Engineer: A binder for this site on annelid nuclear transport factor 2 has to cover greasy side chains while accommodating the charged and polar groups beside them.

The target sequence is: MNPTKPAWELLGEEFVKTYYTTFEHHRDQLIALYSPDAMFTFEEHKAQGQAAIKEILTKLRFGSIQHVVTKVDCQPTSDSGIIVLVTGRLKADNDHPHGFSQTFFIKPCNNSYFICHDIFRLSIHDM

The starting binder, a 63-residue minibinder, is: MSEEEEMEKLVKKLKEIYKELKKRGDAKNDVRLQFIIRVLKRLKENFGDDSDEVVEFFEEIKK

This is the structural model for those sequences.
Amino acid sequence: MNPTKPAWELLGEEFVKTYYTTFEHHRDQLIALYSPDAMFTFEEHKAQGQAAIKEILTKLRFGSIQHVVTKVDCQPTSDSGIIVLVTGRLKADNDHPHGFSQTFFIKPCNNSYFICHDIFRLSIHDM
Amino acid sequence: MSEEEEMEKLVKKLKEIYKELKKRGDAKNDVRLQFIIRVLKRLKENFGDDSDEVVEFFEEIKK
């Protein structure tokens, strides 16, 4: 018996599509997906708040990037949030493709921001 | 809480966010608004026969 996919899982999957499409093609709008006090971890770099996060995002060393999402795992939280784990591969510019994982905590807020936490890590430890 | 009750709660939250974003002057190009529209479309495709709230909201968004 295959149960109907829960609505929060559908939301998480569409969020992932939105996030990486925006990251790849509309990066100047990406910050709009973050809450005003969102926490952001990019490997060893940490930021909180939209200004600091935007600074990191705009200083990324690539001109183009492609993501291939392999798996999206979603879990609801008790405060109407959704934890989303993304696993996949990415290719920045002419670099070799790299594995990555990214965890989001997304929450619908009264005034329209969605990401409260974002943790990104390249999966390069096998090297 | 059942999955249908969780879905209805989520839809109400998304509806609130949609209305707030629509009031902003840059709503037409807002990626958050596009995200909400895509979620509601997918919810309608998967739950449309079971939820009048989803169907009504999606129809109002499009019109």
């Amino acid at each position: 018996m295959n149960p109907t996919k829960p609505a929060w899982e559908l939301l998480g999957e569409e969020f992932v599509k939105t996030y990486y499409t925006t990251f790849e093609h509309h990066r100047d709008q990406l910050i709009a997906l973050y809450s005003p006090d969102a926490m952001f971890t990019f490997e060893e770099h940490k930021a909180q708040g939209q200004a600091a996060i935007k600074e990191i995002l705009t200083k990324l060393r690539f001109g183009s990037i492609q993501h291939v999402v392999t798996k999206v795992d979603c879990q609801p939280t008790s405060d109407s949030g959704i934890i989303v784990l993304v696993t996949g591969r990415l290719k920045a510019d002419n670099d070799h493709p790299h594995g990555f994982s990214q965890t989001f905590f997304i929450k619908p807020c009264n005034n329209s921001y969605f990401i409260c936490h974002d943790i990104f890590r390249l999966s390069i430890h096998d090297m | 809480m059942s999955e249908e009750e969780e879905m209805e709660k989520l839809v109400k939250k998304l509806k609130e966010i949609y209305k707030e974003l629509k009031k902003r002057g840059d709503a037409k190009n807002d990626v958050r608004l596009q995200f909400i529209i895509r979620v509601l479309k997918r919810l309608k495709e998967n739950f449309g026969d079971d939820s009048d709230e989803v169907v009504e909201f999606f129809e109002e968004i499009k019109k």

Analyst: Every structure and outcome here is computed, not measured.

Engineer: Binder Arg24 grazes target Asn111, Ser112 and Tyr113, while binder Phe47 rests on target Pro6, Ala7 and Leu10. Is Arg24Met with Phe47Tyr an upgrade or a downgrade?

Analyst: A predicted sideways move, so the start remains the current lead. Tyr47 trades that packing for a hydrogen bond to the target's Lys5 backbone, while Met24 only brushes target Asn111.

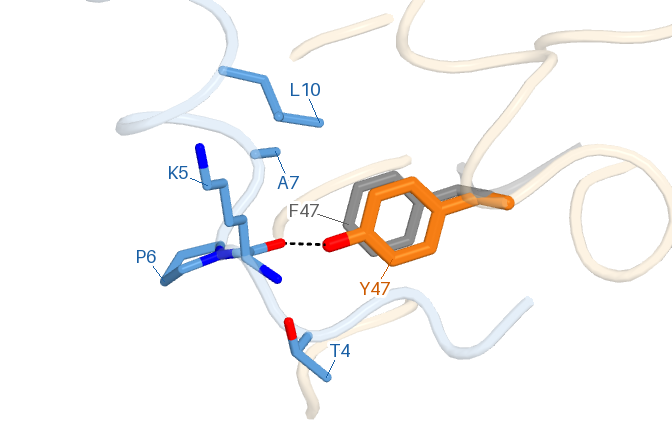
Phe47Tyr near target Lys5, Pro6, Ala7 and Leu10, with the old side chain gray, the new one orange and target residues blue. The close-ups each come from a single predicted structure, whose polar contacts are dashed; the description keeps to bonds found in a majority of the models.

Engineer: Asn46, in the binder's second helix, leans on target Leu10. How does Asn46Asp rate for affinity?

Analyst: Null, most likely, in the predictions, and it is not kept. Aspartate skims target Thr4 and Leu10, suggesting the lost packing matters little.

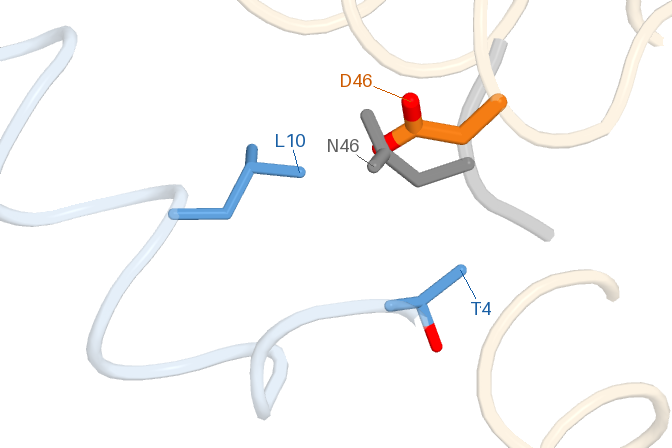
Asn46Asp beside target Thr4 and Leu10.

Engineer: Binder Asp30 has no steady partner, Arg32 contacts target Ala32 and Phe114, and Arg42 forms salt bridges with target Glu13 and Glu14. What do Asp30Phe, Arg32Lys and Arg42His do together?

Analyst: Predicted affinity falls sharply, and no reliable binding arrangement emerges. Short, mostly neutral histidine would struggle to keep those bridges, but any of the substitutions could contribute.

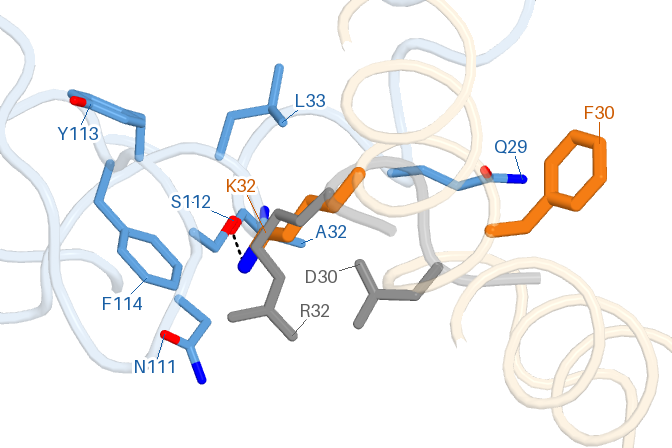
Arg32Lys and Asp30Phe near target Gln29, Ala32, Leu33 and Phe114.

Engineer: Binder Leu43 sits against target Ala7 and Leu10. Weaker or stronger with Leu43Gln?

Analyst: Weaker, as modelled, with the binder's placement uncertain. A polar amide probably suits this greasy patch poorly.

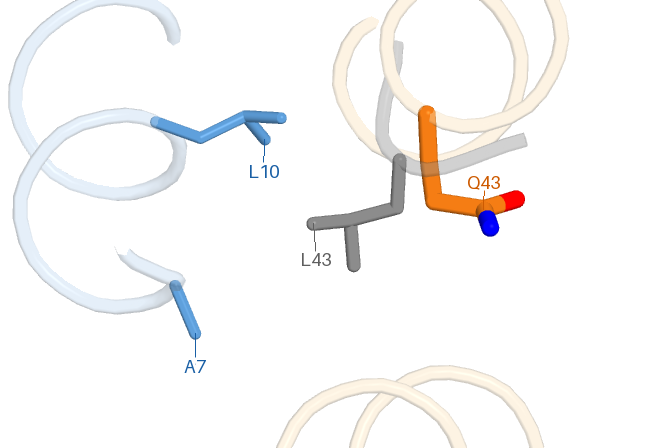
Leu43Gln beside target Ala7 and Leu10.

Engineer: Ile17, in the binder's first helix, touches target Pro108, Cys109, Ser112 and Phe114. Might Ile17Met weaken binding?

Analyst: It is predicted to strengthen it, and becomes the current lead. Methionine meets target Pro108, Asn111, Ser112 and Tyr113, perhaps because its flexible, unbranched chain follows this turn better.

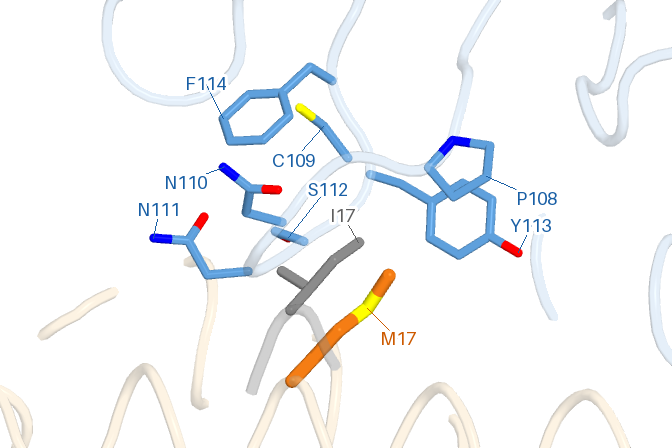
Ile17Met against the target stretch from Pro108 to Phe114.

Engineer: Binder Asn29 has a backbone hydrogen bond with target Gln29, and binder Arg38 a salt bridge with target Glu14. Upgrade or downgrade for Asn29Ile with Arg38Ser?

Analyst: A predicted downgrade. Ile29 has no lasting contact, and Ser38 offers target Glu14 a hydrogen bond without charge pairing. Either loss could be responsible.

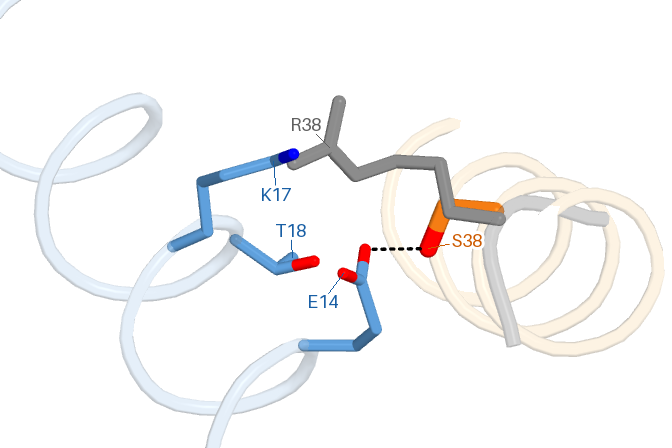
Arg38Ser near target Glu14, Lys17 and Thr18.

Engineer: Binder Asn46 still lies on target Leu10. How does Asn46Asp rate alongside Met17?

Analyst: Most likely null again for modelled affinity, so the current lead stands. Aspartate only grazes that leucine, suggesting a peripheral position.

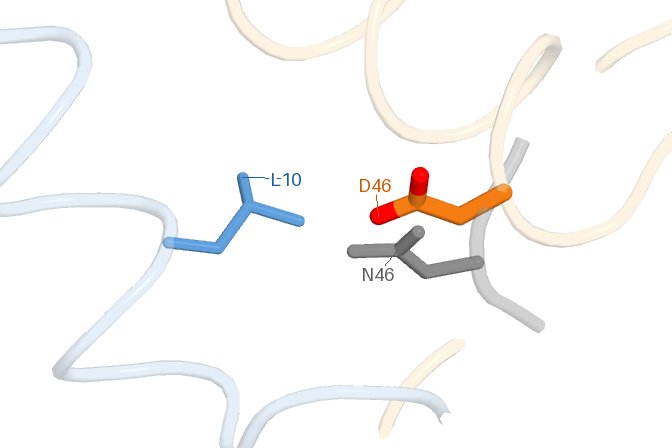
Asn46Asp beside target Leu10.

Engineer: Binder Leu21 contacts target Asn111, and binder Arg38 pairs with target Glu14. What is the effect of Leu21His with Arg38Tyr?

Analyst: Expected affinity drops steeply, with no dependable docking. Tyrosine cannot keep the salt bridge, though the histidine ring may also fit badly.

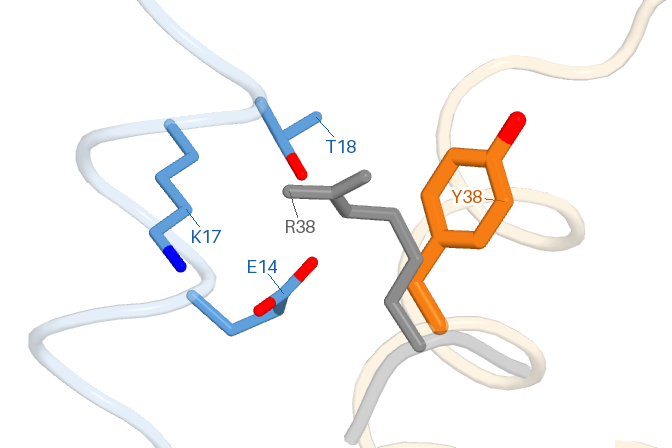
Arg38Tyr near target Glu14, Lys17 and Thr18.

Engineer: Take that same leucine against target Asn111. Weaker or stronger with Leu21Gln alone?

Analyst: Stronger, by prediction, and this is now the current lead. Glutamine keeps the packing and adds a hydrogen bond to target Asn111, plausibly the better match for an amide. Binder Glu20 and Arg24 also settle against that loop.

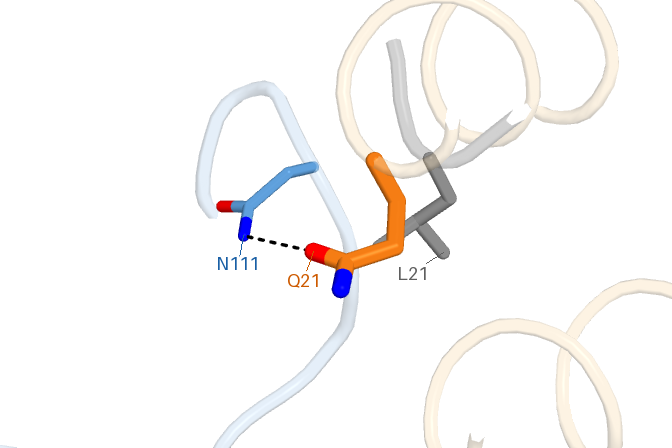
Leu21Gln beside target Asn111.

Engineer: Binder Phe35 nestles among target Glu14, Phe15, Thr18 and Tyr113, while binder Asn46 brushes target Pro3 and Leu10. Would Phe35Tyr with Asn46Asp weaken binding?

Analyst: No, the mutant is modelled as stronger, and both substitutions carry forward. Tyr35 keeps the ring's contacts and hydrogen-bonds to the target's Leu11 backbone, while Asp46 stays marginal. The hydroxyl is the likelier cause, though this pair alone cannot establish that.

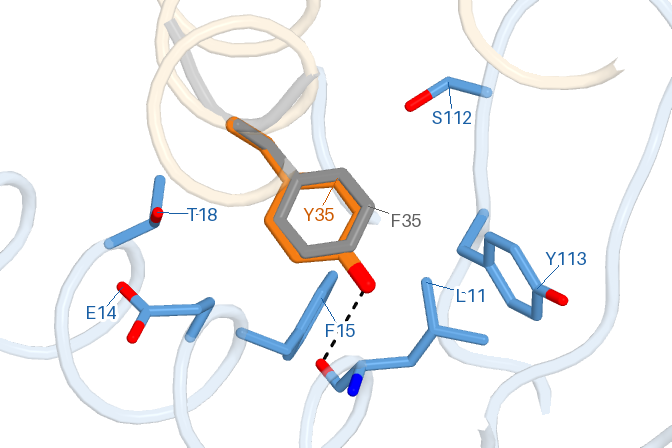
Phe35Tyr among target Leu11, Glu14, Phe15, Thr18 and Tyr113.

Engineer: Binder Lys28 has no regular partner, Arg42 bridges target Glu13 and Glu14, and Asp46 skims target Leu10. Are Lys28Leu, Arg42Asn and Asp46His together an upgrade or a downgrade?

Analyst: A large predicted downgrade. Asn42 hydrogen-bonds to target Glu14 but loses both salt bridges, while Leu28 and His46 make only glancing contact. The lost charge is a plausible cause, though it is not isolated.

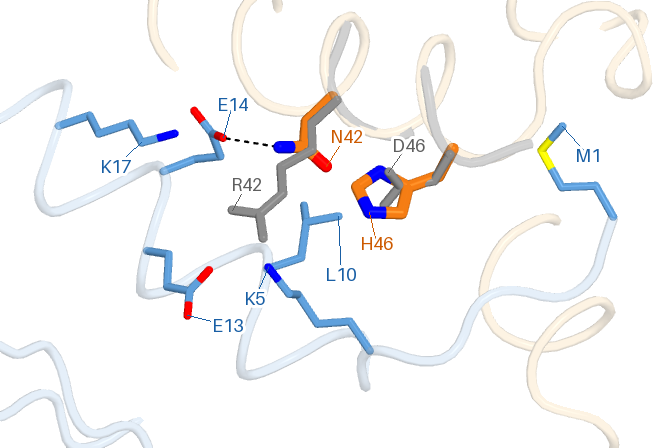
Arg42Asn and Asp46His near target Met1, Leu10, Glu13 and Glu14.

Engineer: Binder Tyr35 has its ring packed and its hydroxyl bonded to the target's Leu11 backbone. How does Tyr35Phe rate?

Analyst: Most likely strongly negative for computed affinity. The ring keeps the same neighbours but the hydrogen bond disappears, and binder Glu20 and Arg24 lose contacts with the target's Asn110 and Asn111 loop. This single substitution points to the hydroxyl as the source of the earlier gain.

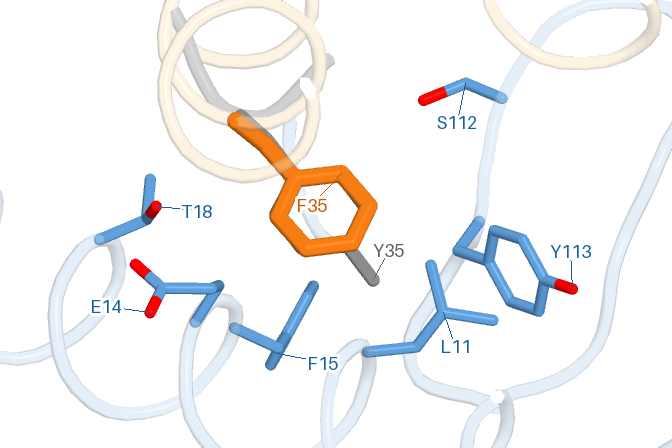
Tyr35Phe among target Leu11, Glu14, Phe15, Thr18 and Tyr113.

Engineer: Binder Met7 lightly touches target Thr4, Lys5, Ala7 and Leu10, and Tyr35 holds its pocket. What do Met7Gln and Tyr35Arg do?

Analyst: Predicted affinity decreases greatly, leaving no trustworthy complex. Arginine would put a charge where a ring meets target Leu11 and Phe15, although Gln7 may share the blame.

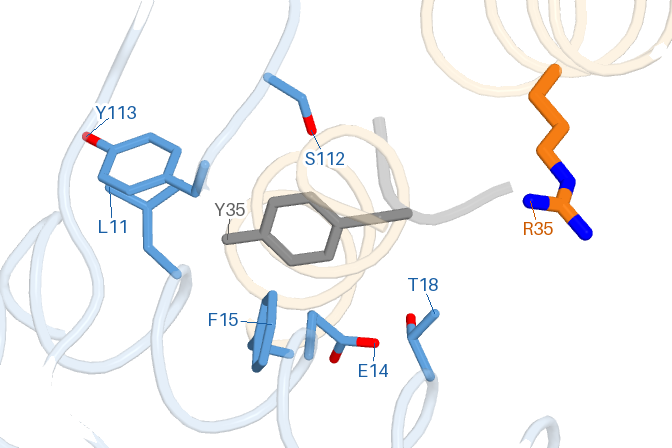
Tyr35Arg laid onto the earlier design's pose, near target Leu11, Glu14, Phe15 and Tyr113.

Engineer: Binder Glu16 grazes target Asn110, with Tyr35 in the same pocket. Weaker or stronger with Glu16Leu and Tyr35Ile?

Analyst: Much weaker in the model, and its placement is unresolved. Isoleucine lacks both ring and hydroxyl, so greasiness alone is probably insufficient, though Leu16 confounds the comparison.

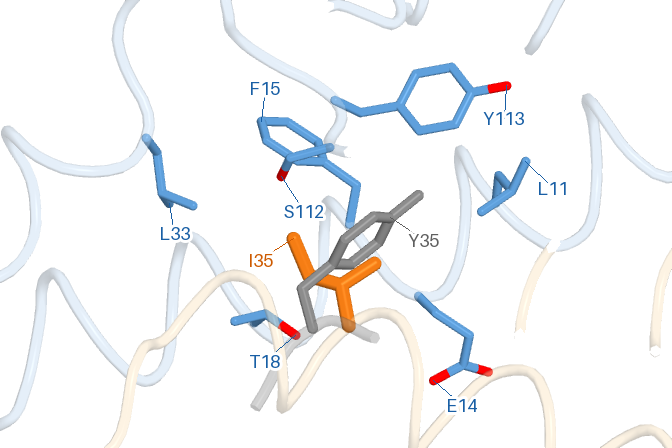
Tyr35Ile near target Leu11, Phe15, Thr18 and Tyr113.

Engineer: Binder Glu3 brushes target Met1, Pro3 and Thr4, Glu16 grazes target Asn110, and Leu43 now only skims target Leu10. Might Glu3Leu, Glu16Arg and Leu43Ile weaken binding?

Analyst: The prediction is stronger binding, and all three join the current lead. Leu3 lies along target Pro3 through Pro6, Ile43 rests on target Leu10, and Arg16 remains peripheral. Better nonpolar coverage may explain it, but no substitution can take individual credit.

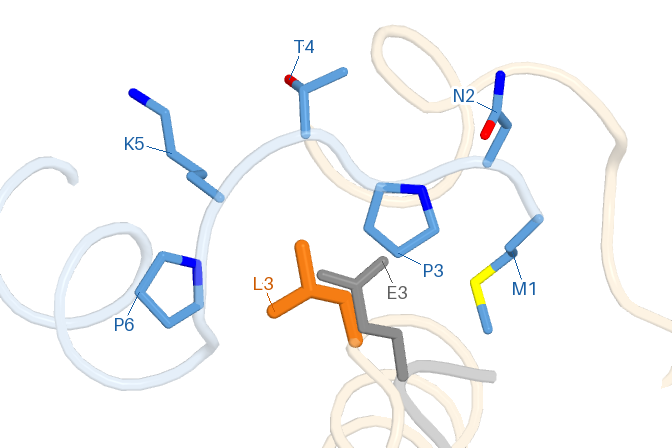
Glu3Leu beside the target stretch from Met1 to Pro6.

Engineer: Binder Val39 contacts target Leu10, Leu11 and Glu14. Binder Phe47 covers target Asn2, Pro3 and Leu10, with a backbone hydrogen bond to Asn2. Upgrade or downgrade for Val39Ala with Phe47Ala?

Analyst: A major predicted downgrade. Ala39 scarcely reaches the target. Ala47 keeps the backbone bond and touches target Met1 and Pro3, but neither alanine covers target Leu10, which probably costs hydrophobic burial.

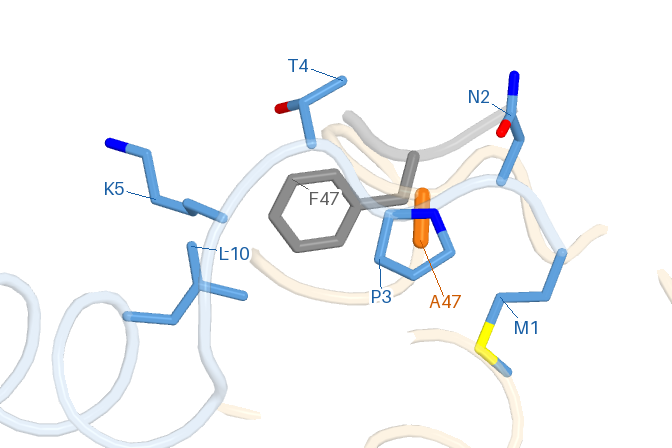
Phe47Ala near target Met1, Asn2, Pro3 and Leu10.

Engineer: Which design comes out best?

Analyst: The one with Glu3Leu, Glu16Arg, Ile17Met, Leu21Gln, Phe35Tyr, Leu43Ile and Asn46Asp. It is predicted to bind far better than the start, with a confidently modelled interface.

Its sequence is: MSLEEEMEKLVKKLKRMYKEQKKRGDAKNDVRLQYIIRVLKRIKEDFGDDSDEVVEFFEEIKK

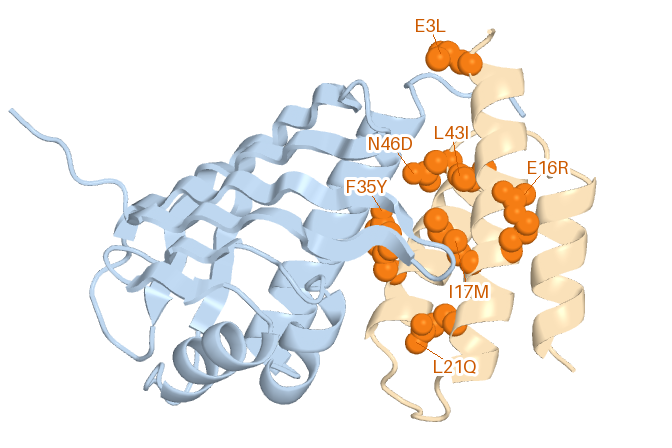
The final complex, target pale blue and binder pale orange, with side chains that differ from the start as orange spheres.

Engineer: What does this target want from a binder?

Analyst: The predictions favor tyrosine at binder position 35, with its ring packed and its hydroxyl reaching the target's Leu11 backbone. They favor flexible methionine at 17 and hydrogen-bonding glutamine at 21 against the turn around target Asn111.

On evidence mostly from combined substitutions, they also favor Arg42 opposite target Glu13 and Glu14, retaining Arg38, and nonpolar bulk at binder positions 3, 39, 43 and 47 over the target's N-terminal tail and Leu10. Binder position 46 accepts asparagine or aspartate. The changes to avoid are losing the hydroxyl or ring at 35, glutamine at 43, neutralizing those arginines, and shrinking 39 and 47 together.